# Minibinder design against a bacterial SAM-dependent methyltransferase

Target, a bacterial SAM-dependent methyltransferase: MRWTQLDLKVVVGAGPYNNNPGWIHTQEEELSLPDRSMWEKRFTPESISAILAEHVWEHLTFREGVEAANICYDFLKPSGYIRCAVPDGFFRDETYQAVVQVGGPGPKDHPAASHKIVHTYETISNMFKEAGFTVKLLEYFDENGAFLCEDWNGEDGVIFRSKKFDPRNQGEQIVFPSLIVDAIKPL

Starting binder: MKLNAKKLVRRWGLLLQEASEGVKDEKEYKRIKRRYKKLAKEEIKKKYPDEDMSEEIEETFPG

Predicted complex (target, then binder):
Amino acid sequence: MRWTQLDLKVVVGAGPYNNNPGWIHTQEEELSLPDRSMWEKRFTPESISAILAEHVWEHLTFREGVEAANICYDFLKPSGYIRCAVPDGFFRDETYQAVVQVGGPGPKDHPAASHKIVHTYETISNMFKEAGFTVKLLEYFDENGAFLCEDWNGEDGVIFRSKKFDPRNQGEQIVFPSLIVDAIKPL
Amino acid sequence: MKLNAKKLVRRWGLLLQEASEGVKDEKEYKRIKRRYKKLAKEEIKKKYPDEDMSEEIEETFPG
Repeated sequence: MRWTQLDLKVVVGAGPYNNNPGWIHTQEEELSLPDRSMWEKRFTPESISAILAEHVWEHLTFREGVEAANICYDFLKPSGYIRCAVPDGFFRDETYQAVVQVGGPGPKDHPAASHKIVHTYETISNMFKEAGFTVKLLEYFDENGAFLCEDWNGEDGVIFRSKKFDPRNQGEQIVFPSLIVDAIKPL
Repeated sequence: MKLNAKKLVRRWGLLLQEASEGVKDEKEYKRIKRRYKKLAKEEIKKKYPDEDMSEEIEETFPG
């Protein structure tokens, strides 16, 4: 059955999160990023206003990430966007980097065990640009370890694991950041 | 006290936070926490058998 709402907004790989009222929260089993046939069964091309992915793209290689972005591009309206959050490879914290590394150090069923890449603002931007998006950086660390952010709006999609929304990040130090971007389909 | 043993306990704390992201059910969260607390104790005992990390483990995995 196709989703036919006028203002379609989709969360992919939601896991236990339900942070975006009015968005369709989906799991990988029903809507997998690199599986074009799943998207074709559920959506009309150019029908989706926004896609939100909180800690999903790090499970894809760079090439799989470009393929997933190409699929999303075809189903987004012009000016539609992907709000994407991943672990930040430029965050200078040894323990954080050890947890999020490719393959992860935890048990096989830990989310990080299937990580295939640790993105930086440069690599995630290049990935989405290769698929035809323009990229806006919402929260990121630069190559010198400095934190940079925009005053972005959670009404356009809440990323819980962020400086903006995560209580763990509201103290004197950011402890649990994400690299967060909007990838915007041109008009 | 070895700084490396503290880093390992903190690493298990972050692993718990990742594994429990978005979990709202208190019983489910406590089950995950107990599992990760046990895994942390086992790895500390294996890698740092002469270190008493019990205070750090209780701070990281309370209850």

All structures and binding effects described here were computed, not measured in experiments.

1. The mutation p.Leu14Asn replaced a leucine in binder helix 1 that lay against target Thr95, Val99 and Phe176. Following it, predicted binding was far weaker, and the starting binder remained the working design. No reliable bound arrangement emerged, probably because a polar amide suited this largely nonpolar patch poorly.

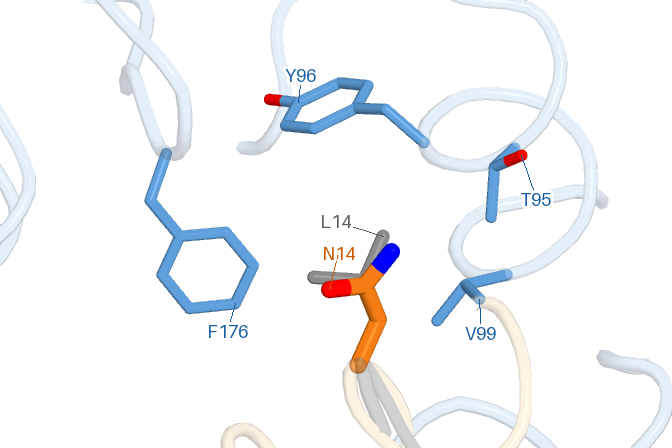
p.Leu14Asn overlaid on the earlier design's pose, with the old side chain gray, the new one orange, and target Thr95, Tyr96, Val99 and Phe176 blue. Throughout, dashed lines are the polar contacts of just the one model drawn; only those that persist from model to model count as bonds in the text.

2. In p.Leu14Met, the same leucine gave way to methionine. The predicted consequence was a gain in binding, and this became the working design. Met14 kept the leucine's partners and also reached target Tyr96, suggesting that a longer, flexible nonpolar chain fitted the patch better.

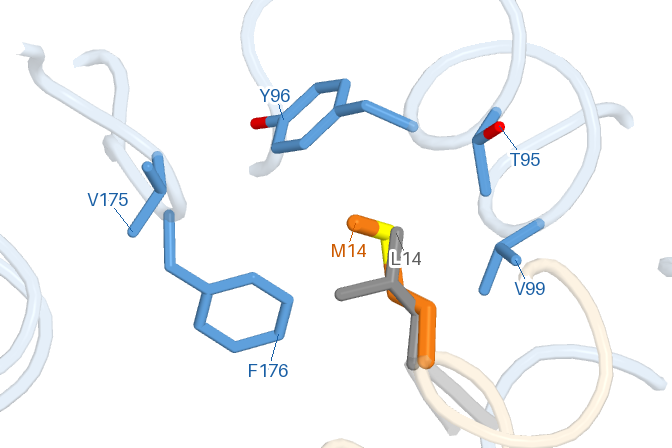
p.Leu14Met with target Thr95, Tyr96, Val99, Val175 and Phe176.

3. The mutation p.Leu15Thr changed a helix 1 leucine that touched target Val99, Pro105, Gly106 and His110 and shared a backbone hydrogen bond with His110. Carrying it, the binder formed a weaker modelled interaction than the working design. Thr15 retained Pro105, His110 and the hydrogen bond but lost Val99 and Gly106. New contacts from binder Arg11 to target Ala98 and Pro105 apparently did not make up for the shorter side chain.

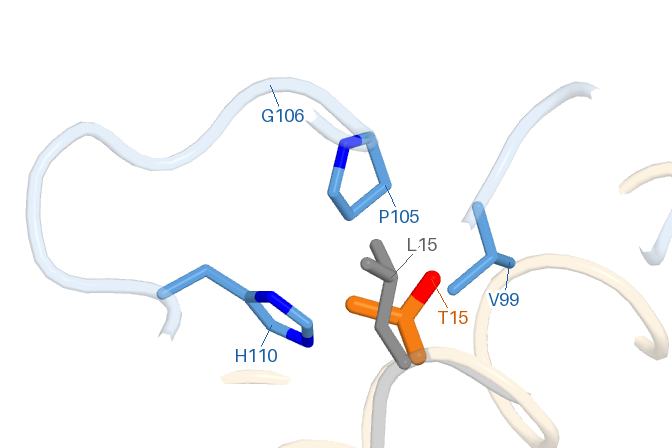
p.Leu15Thr with target Val99, Pro105, Gly106 and His110.

4. Next came p.Tyr36Phe in binder helix 2, where the tyrosine rested on target Pro107 and His110. It greatly worsened predicted binding. The variant could not be placed on the target with confidence. This implied a role for the hydroxyl, although the tyrosine's contacts did not reveal one.

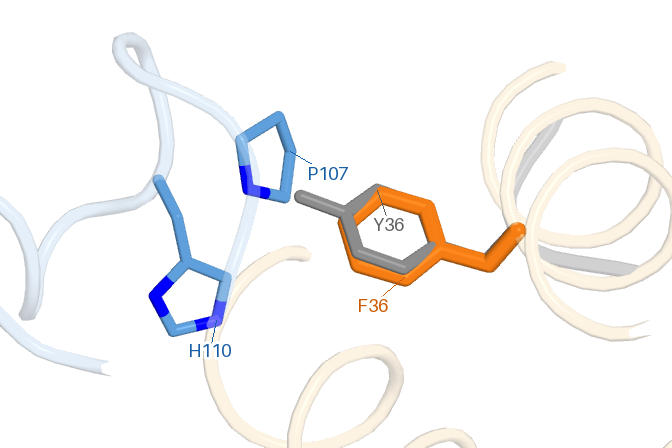
p.Tyr36Phe overlaid on the earlier design's pose, with target Pro107 and His110.

5. With p.Leu15Phe, a ring replaced the binder leucine lying against target Val99, Pro105, Gly106 and His110. The variant was expected to bind far more weakly than the working design. Its placement was uncertain. Together with the threonine result, this suggested a site sized for leucine, which threonine underfilled and phenylalanine crowded.

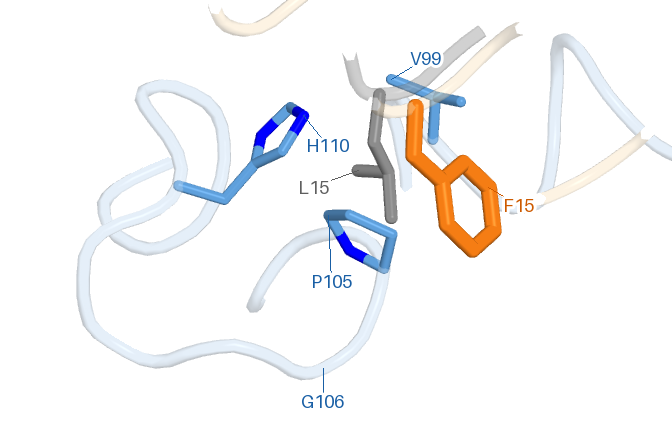
p.Leu15Phe with target Val99, Pro105, Gly106 and His110.

6. The mutation p.Glu18Asp shortened a helix 1 glutamate that touched target His110 and Pro111 and formed a salt bridge with Arg161. Afterwards, computed binding was far weaker. No dependable complex was obtained. Since the charge was unchanged, the likely problem was reach, though aspartate is also less favorable in helices.

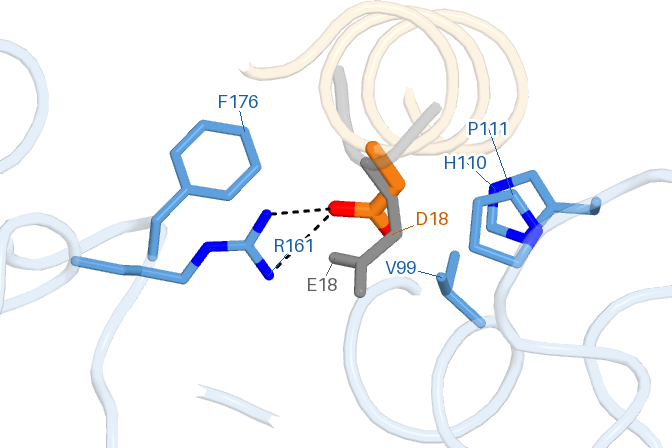
p.Glu18Asp with target His110, Pro111, Arg161 and Phe176.

7. In p.Met14Gln, glutamine replaced the binder methionine contacting target Thr95, Tyr96, Val99 and Phe176. The predicted result was a large loss of binding. The variant had no well-defined position on the target. Glutamine is about as long as methionine, so polarity was the likelier cause.

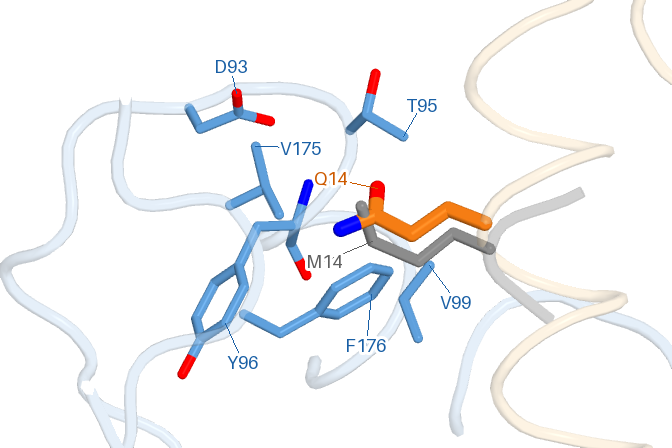
p.Met14Gln with target Thr95, Tyr96, Val99 and Phe176.

8. The mutation p.Met14Tyr exchanged that methionine for tyrosine at the same target patch. With it, the modelled interaction was far weaker than the working design's. No trustworthy contacts could be assigned. Either the added bulk or the cost of burying a hydroxyl could have been responsible.

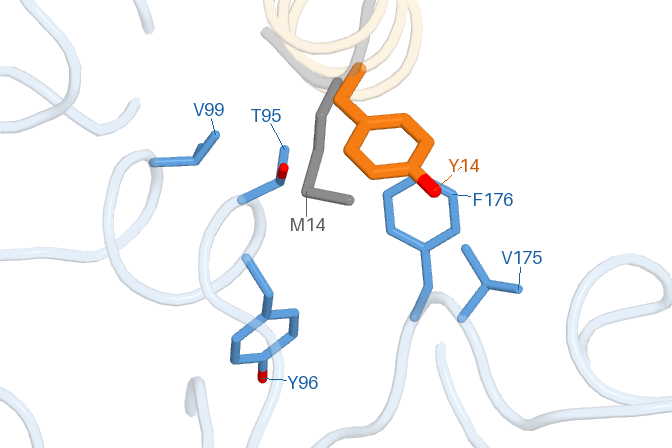
p.Met14Tyr with target Thr95, Tyr96, Val99, Val175 and Phe176.

9. This round tested p.Glu21Tyr in a binder loop, where the glutamate hydrogen-bonded to target Tyr17, lay against Arg161 and formed salt bridges with Arg161 and Arg168. It greatly improved predicted binding and was carried forward. Tyr21 nestled against target Tyr17, Phe160 and Arg161 and hydrogen-bonded to Asn19 and Glu54. Elsewhere, binder Glu18 left target His110 and paired with Arg168, while binder Arg11 and Arg35 reached target Ala98 and Pro107, respectively. Aromatic packing probably outweighed the lost charge pairs.

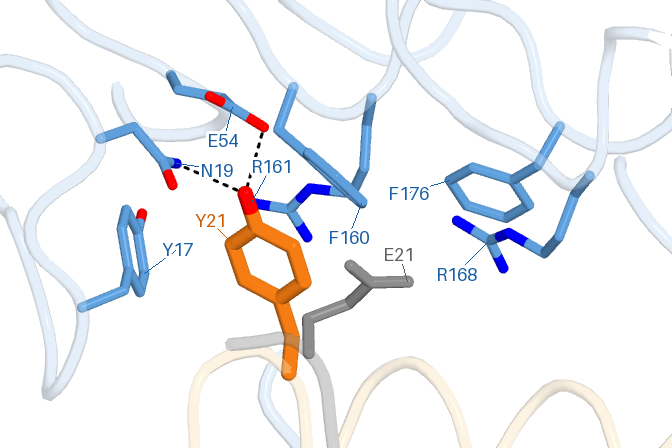
p.Glu21Tyr with target Tyr17, Asn19, Glu54, Phe160, Arg161 and Arg168.

10. The mutation p.Arg11Met replaced a helix 1 arginine that touched target Ala98 and Pro105. The variant was expected to bind more strongly and became the working design. Met11 kept those partners and added target Thr95, although binder Leu15 lost target Gly106. The arginine had formed no salt bridge with the target, so an uncharged chain plausibly offered similar packing without the cost of partly burying a charge.

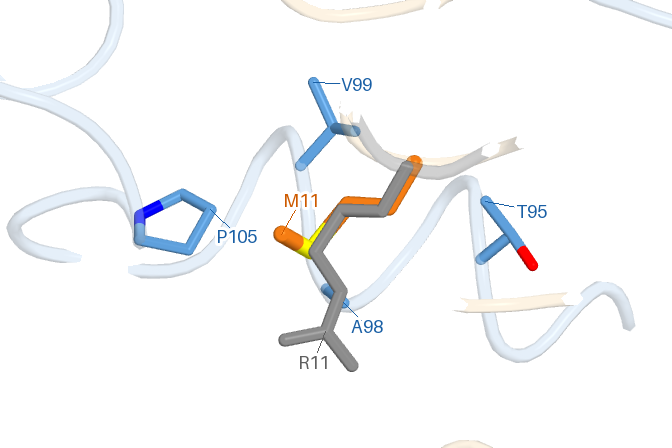
p.Arg11Met with target Thr95, Ala98, Val99 and Pro105.

11. In p.Ala19Val, valine replaced a helix 1 alanine that only grazed target His110 and Pro111. Following the change, predicted binding was far weaker. Val19 pressed against both residues, and binder Gln17 gained target Phe176. Binder Glu18 regained target His110 but lost Phe176 and its salt bridge with Arg168. The extra bulk may have shifted the helix at its neighbor's expense.

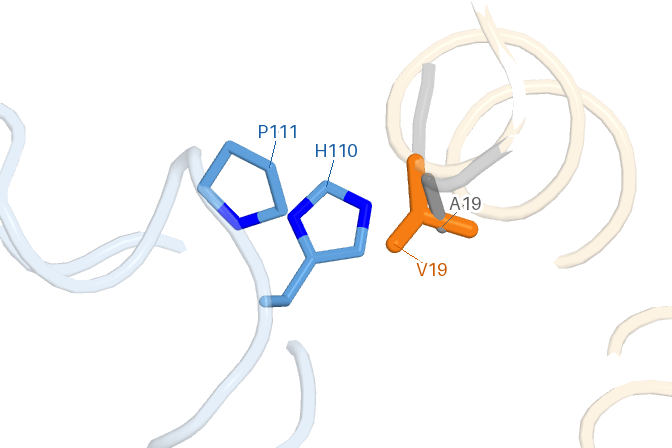
p.Ala19Val with target His110 and Pro111.

12. The mutation p.Gln17Glu put a charge on a helix 1 residue that hydrogen-bonded to target Arg168. It made little difference to computed binding and was not kept. Glu17 only brushed Arg168, so the opposite charges apparently did not yield a useful salt bridge.

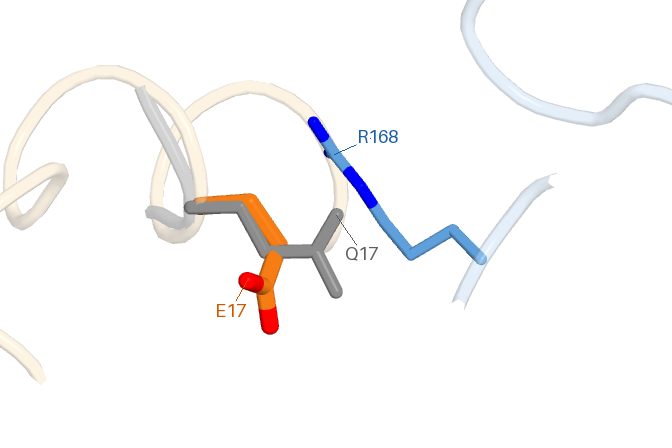
p.Gln17Glu with target Arg168.

13. With p.Met14Phe, a ring replaced the binder methionine, which by then touched target Thr95, Tyr96 and Val99. The modelled interaction roughly matched the working design's, and methionine stayed. Phe14 added target Val175 and Phe176, while binder Arg35 lost target Pro107. Tolerance of this ring pointed to the hydroxyl as tyrosine's problem in round 8, although the binder had since changed elsewhere.

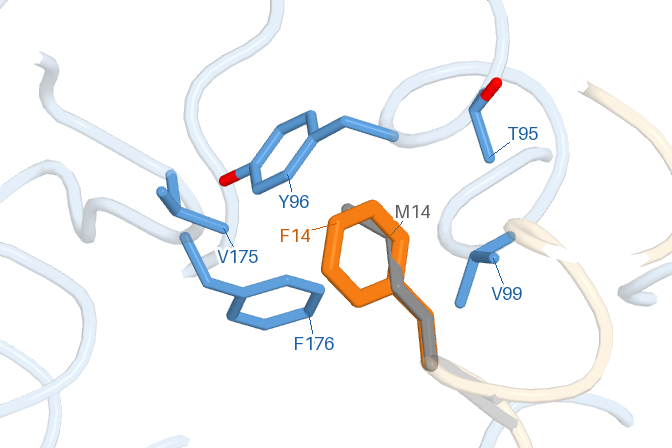
p.Met14Phe with target Thr95, Tyr96, Val99, Val175 and Phe176.

14. Next was p.Tyr21Trp, at the binder tyrosine that lay against target Tyr17, Phe160 and Arg161 and hydrogen-bonded to Asn19 and Glu54. It left predicted binding about the same and was not adopted. Trp21 preserved the packing without the hydrogen bonds, suggesting that the aromatic surface mattered most, or that the larger ring compensated for them.

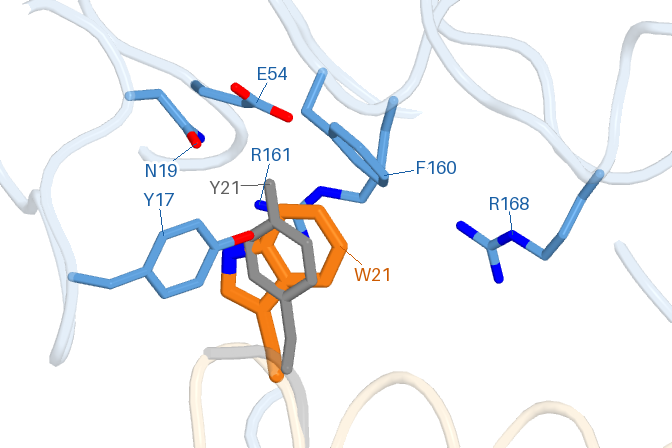
p.Tyr21Trp with target Tyr17, Asn19, Glu54, Phe160 and Arg161.

15. The mutation p.Met11Leu changed the binder methionine resting on target Thr95, Ala98 and Pro105. Expected binding was on par with the working design, which was retained. Leu11 traded target Thr95 for Val99, consistent with a site that accepted nonpolar chains of differing shape.

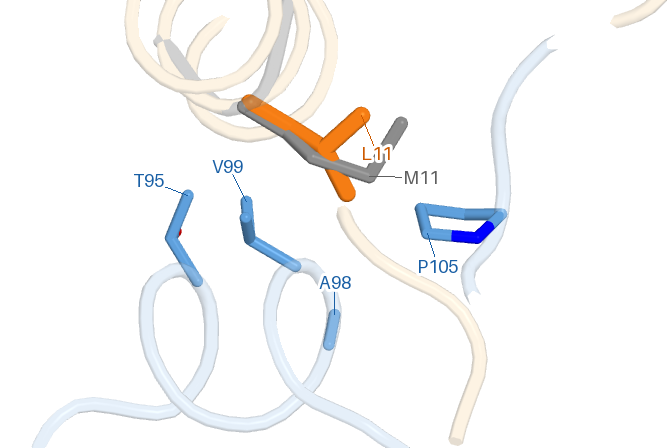
p.Met11Leu with target Thr95, Ala98, Val99 and Pro105.

16. In p.Trp12Ile, isoleucine replaced a helix 1 tryptophan that sat against target Pro107. Afterwards, the binder was predicted to bind far more weakly. No convincing bound position was found. Aromatic rings pair well with proline, and the smaller, branched isoleucine probably could not replace that flat face.

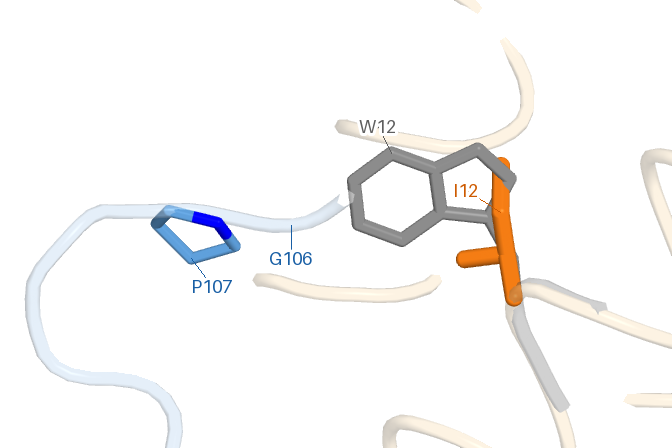
p.Trp12Ile overlaid on the earlier design's pose, with target Gly106 and Pro107.

17. The mutation p.Arg10Ile removed a helix 1 arginine that formed a salt bridge with target Asp93 and both touched and hydrogen-bonded to Thr95. The computed effect on binding was negligible, and arginine stayed. Ile10 kept only the packing against target Thr95, which binder Leu3 now also reached. The polar links therefore seemed dispensable, or were offset by the new packing.

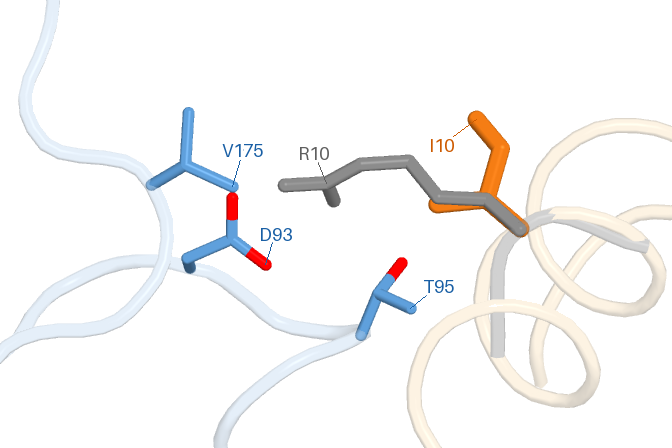
p.Arg10Ile with target Asp93, Thr95 and Val175.

18. With p.Met14Ser, a small polar residue replaced the binder methionine contacting target Thr95, Tyr96 and Val99. The modelled interaction was weaker than the working design's. Ser14 scarcely reached Thr95 and Val99, presumably leaving the nonpolar patch unfilled.

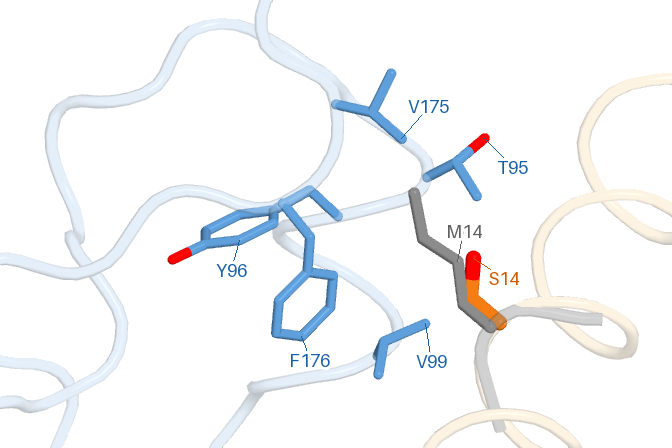
p.Met14Ser with target Thr95, Tyr96, Val99, Val175 and Phe176.

The best design overall carried p.Arg11Met + p.Leu14Met + p.Glu21Tyr. Its interface was modelled with confidence, and its predicted binding was far stronger than the starting binder's.

Final binder: MKLNAKKLVRMWGMLLQEASYGVKDEKEYKRIKRRYKKLAKEEIKKKYPDEDMSEEIEETFPG

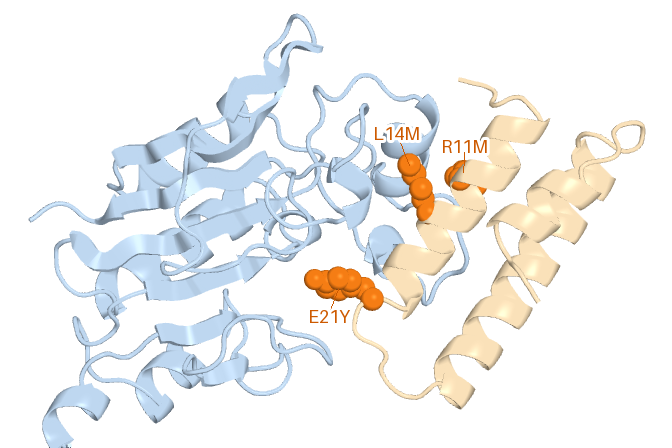
The whole final complex, with the target pale blue, the binder pale orange and the side chains that differ from the start as orange spheres.

The predictions favored an aromatic residue, tyrosine or tryptophan, at binder position 21 against target Tyr17, Phe160 and Arg161. Along helix 1, they favored nonpolar side chains facing target Thr95, Tyr96, Ala98, Val99 and Pro105: methionine or leucine at 11, methionine or phenylalanine at 14, and leucine at 15. They also favored keeping binder Trp12 and Tyr36 against target Pro107, a full-length glutamate at 18 for target Arg161 and Arg168, and a small alanine at 19. Binder positions 10 and 17 each tolerated the one substitution tried. The changes to avoid, by these predictions, were polar groups at 14, a smaller or bulkier residue at 15, a shorter acid at 18, added bulk at 19, and loss of the Trp12 ring or the Tyr36 hydroxyl.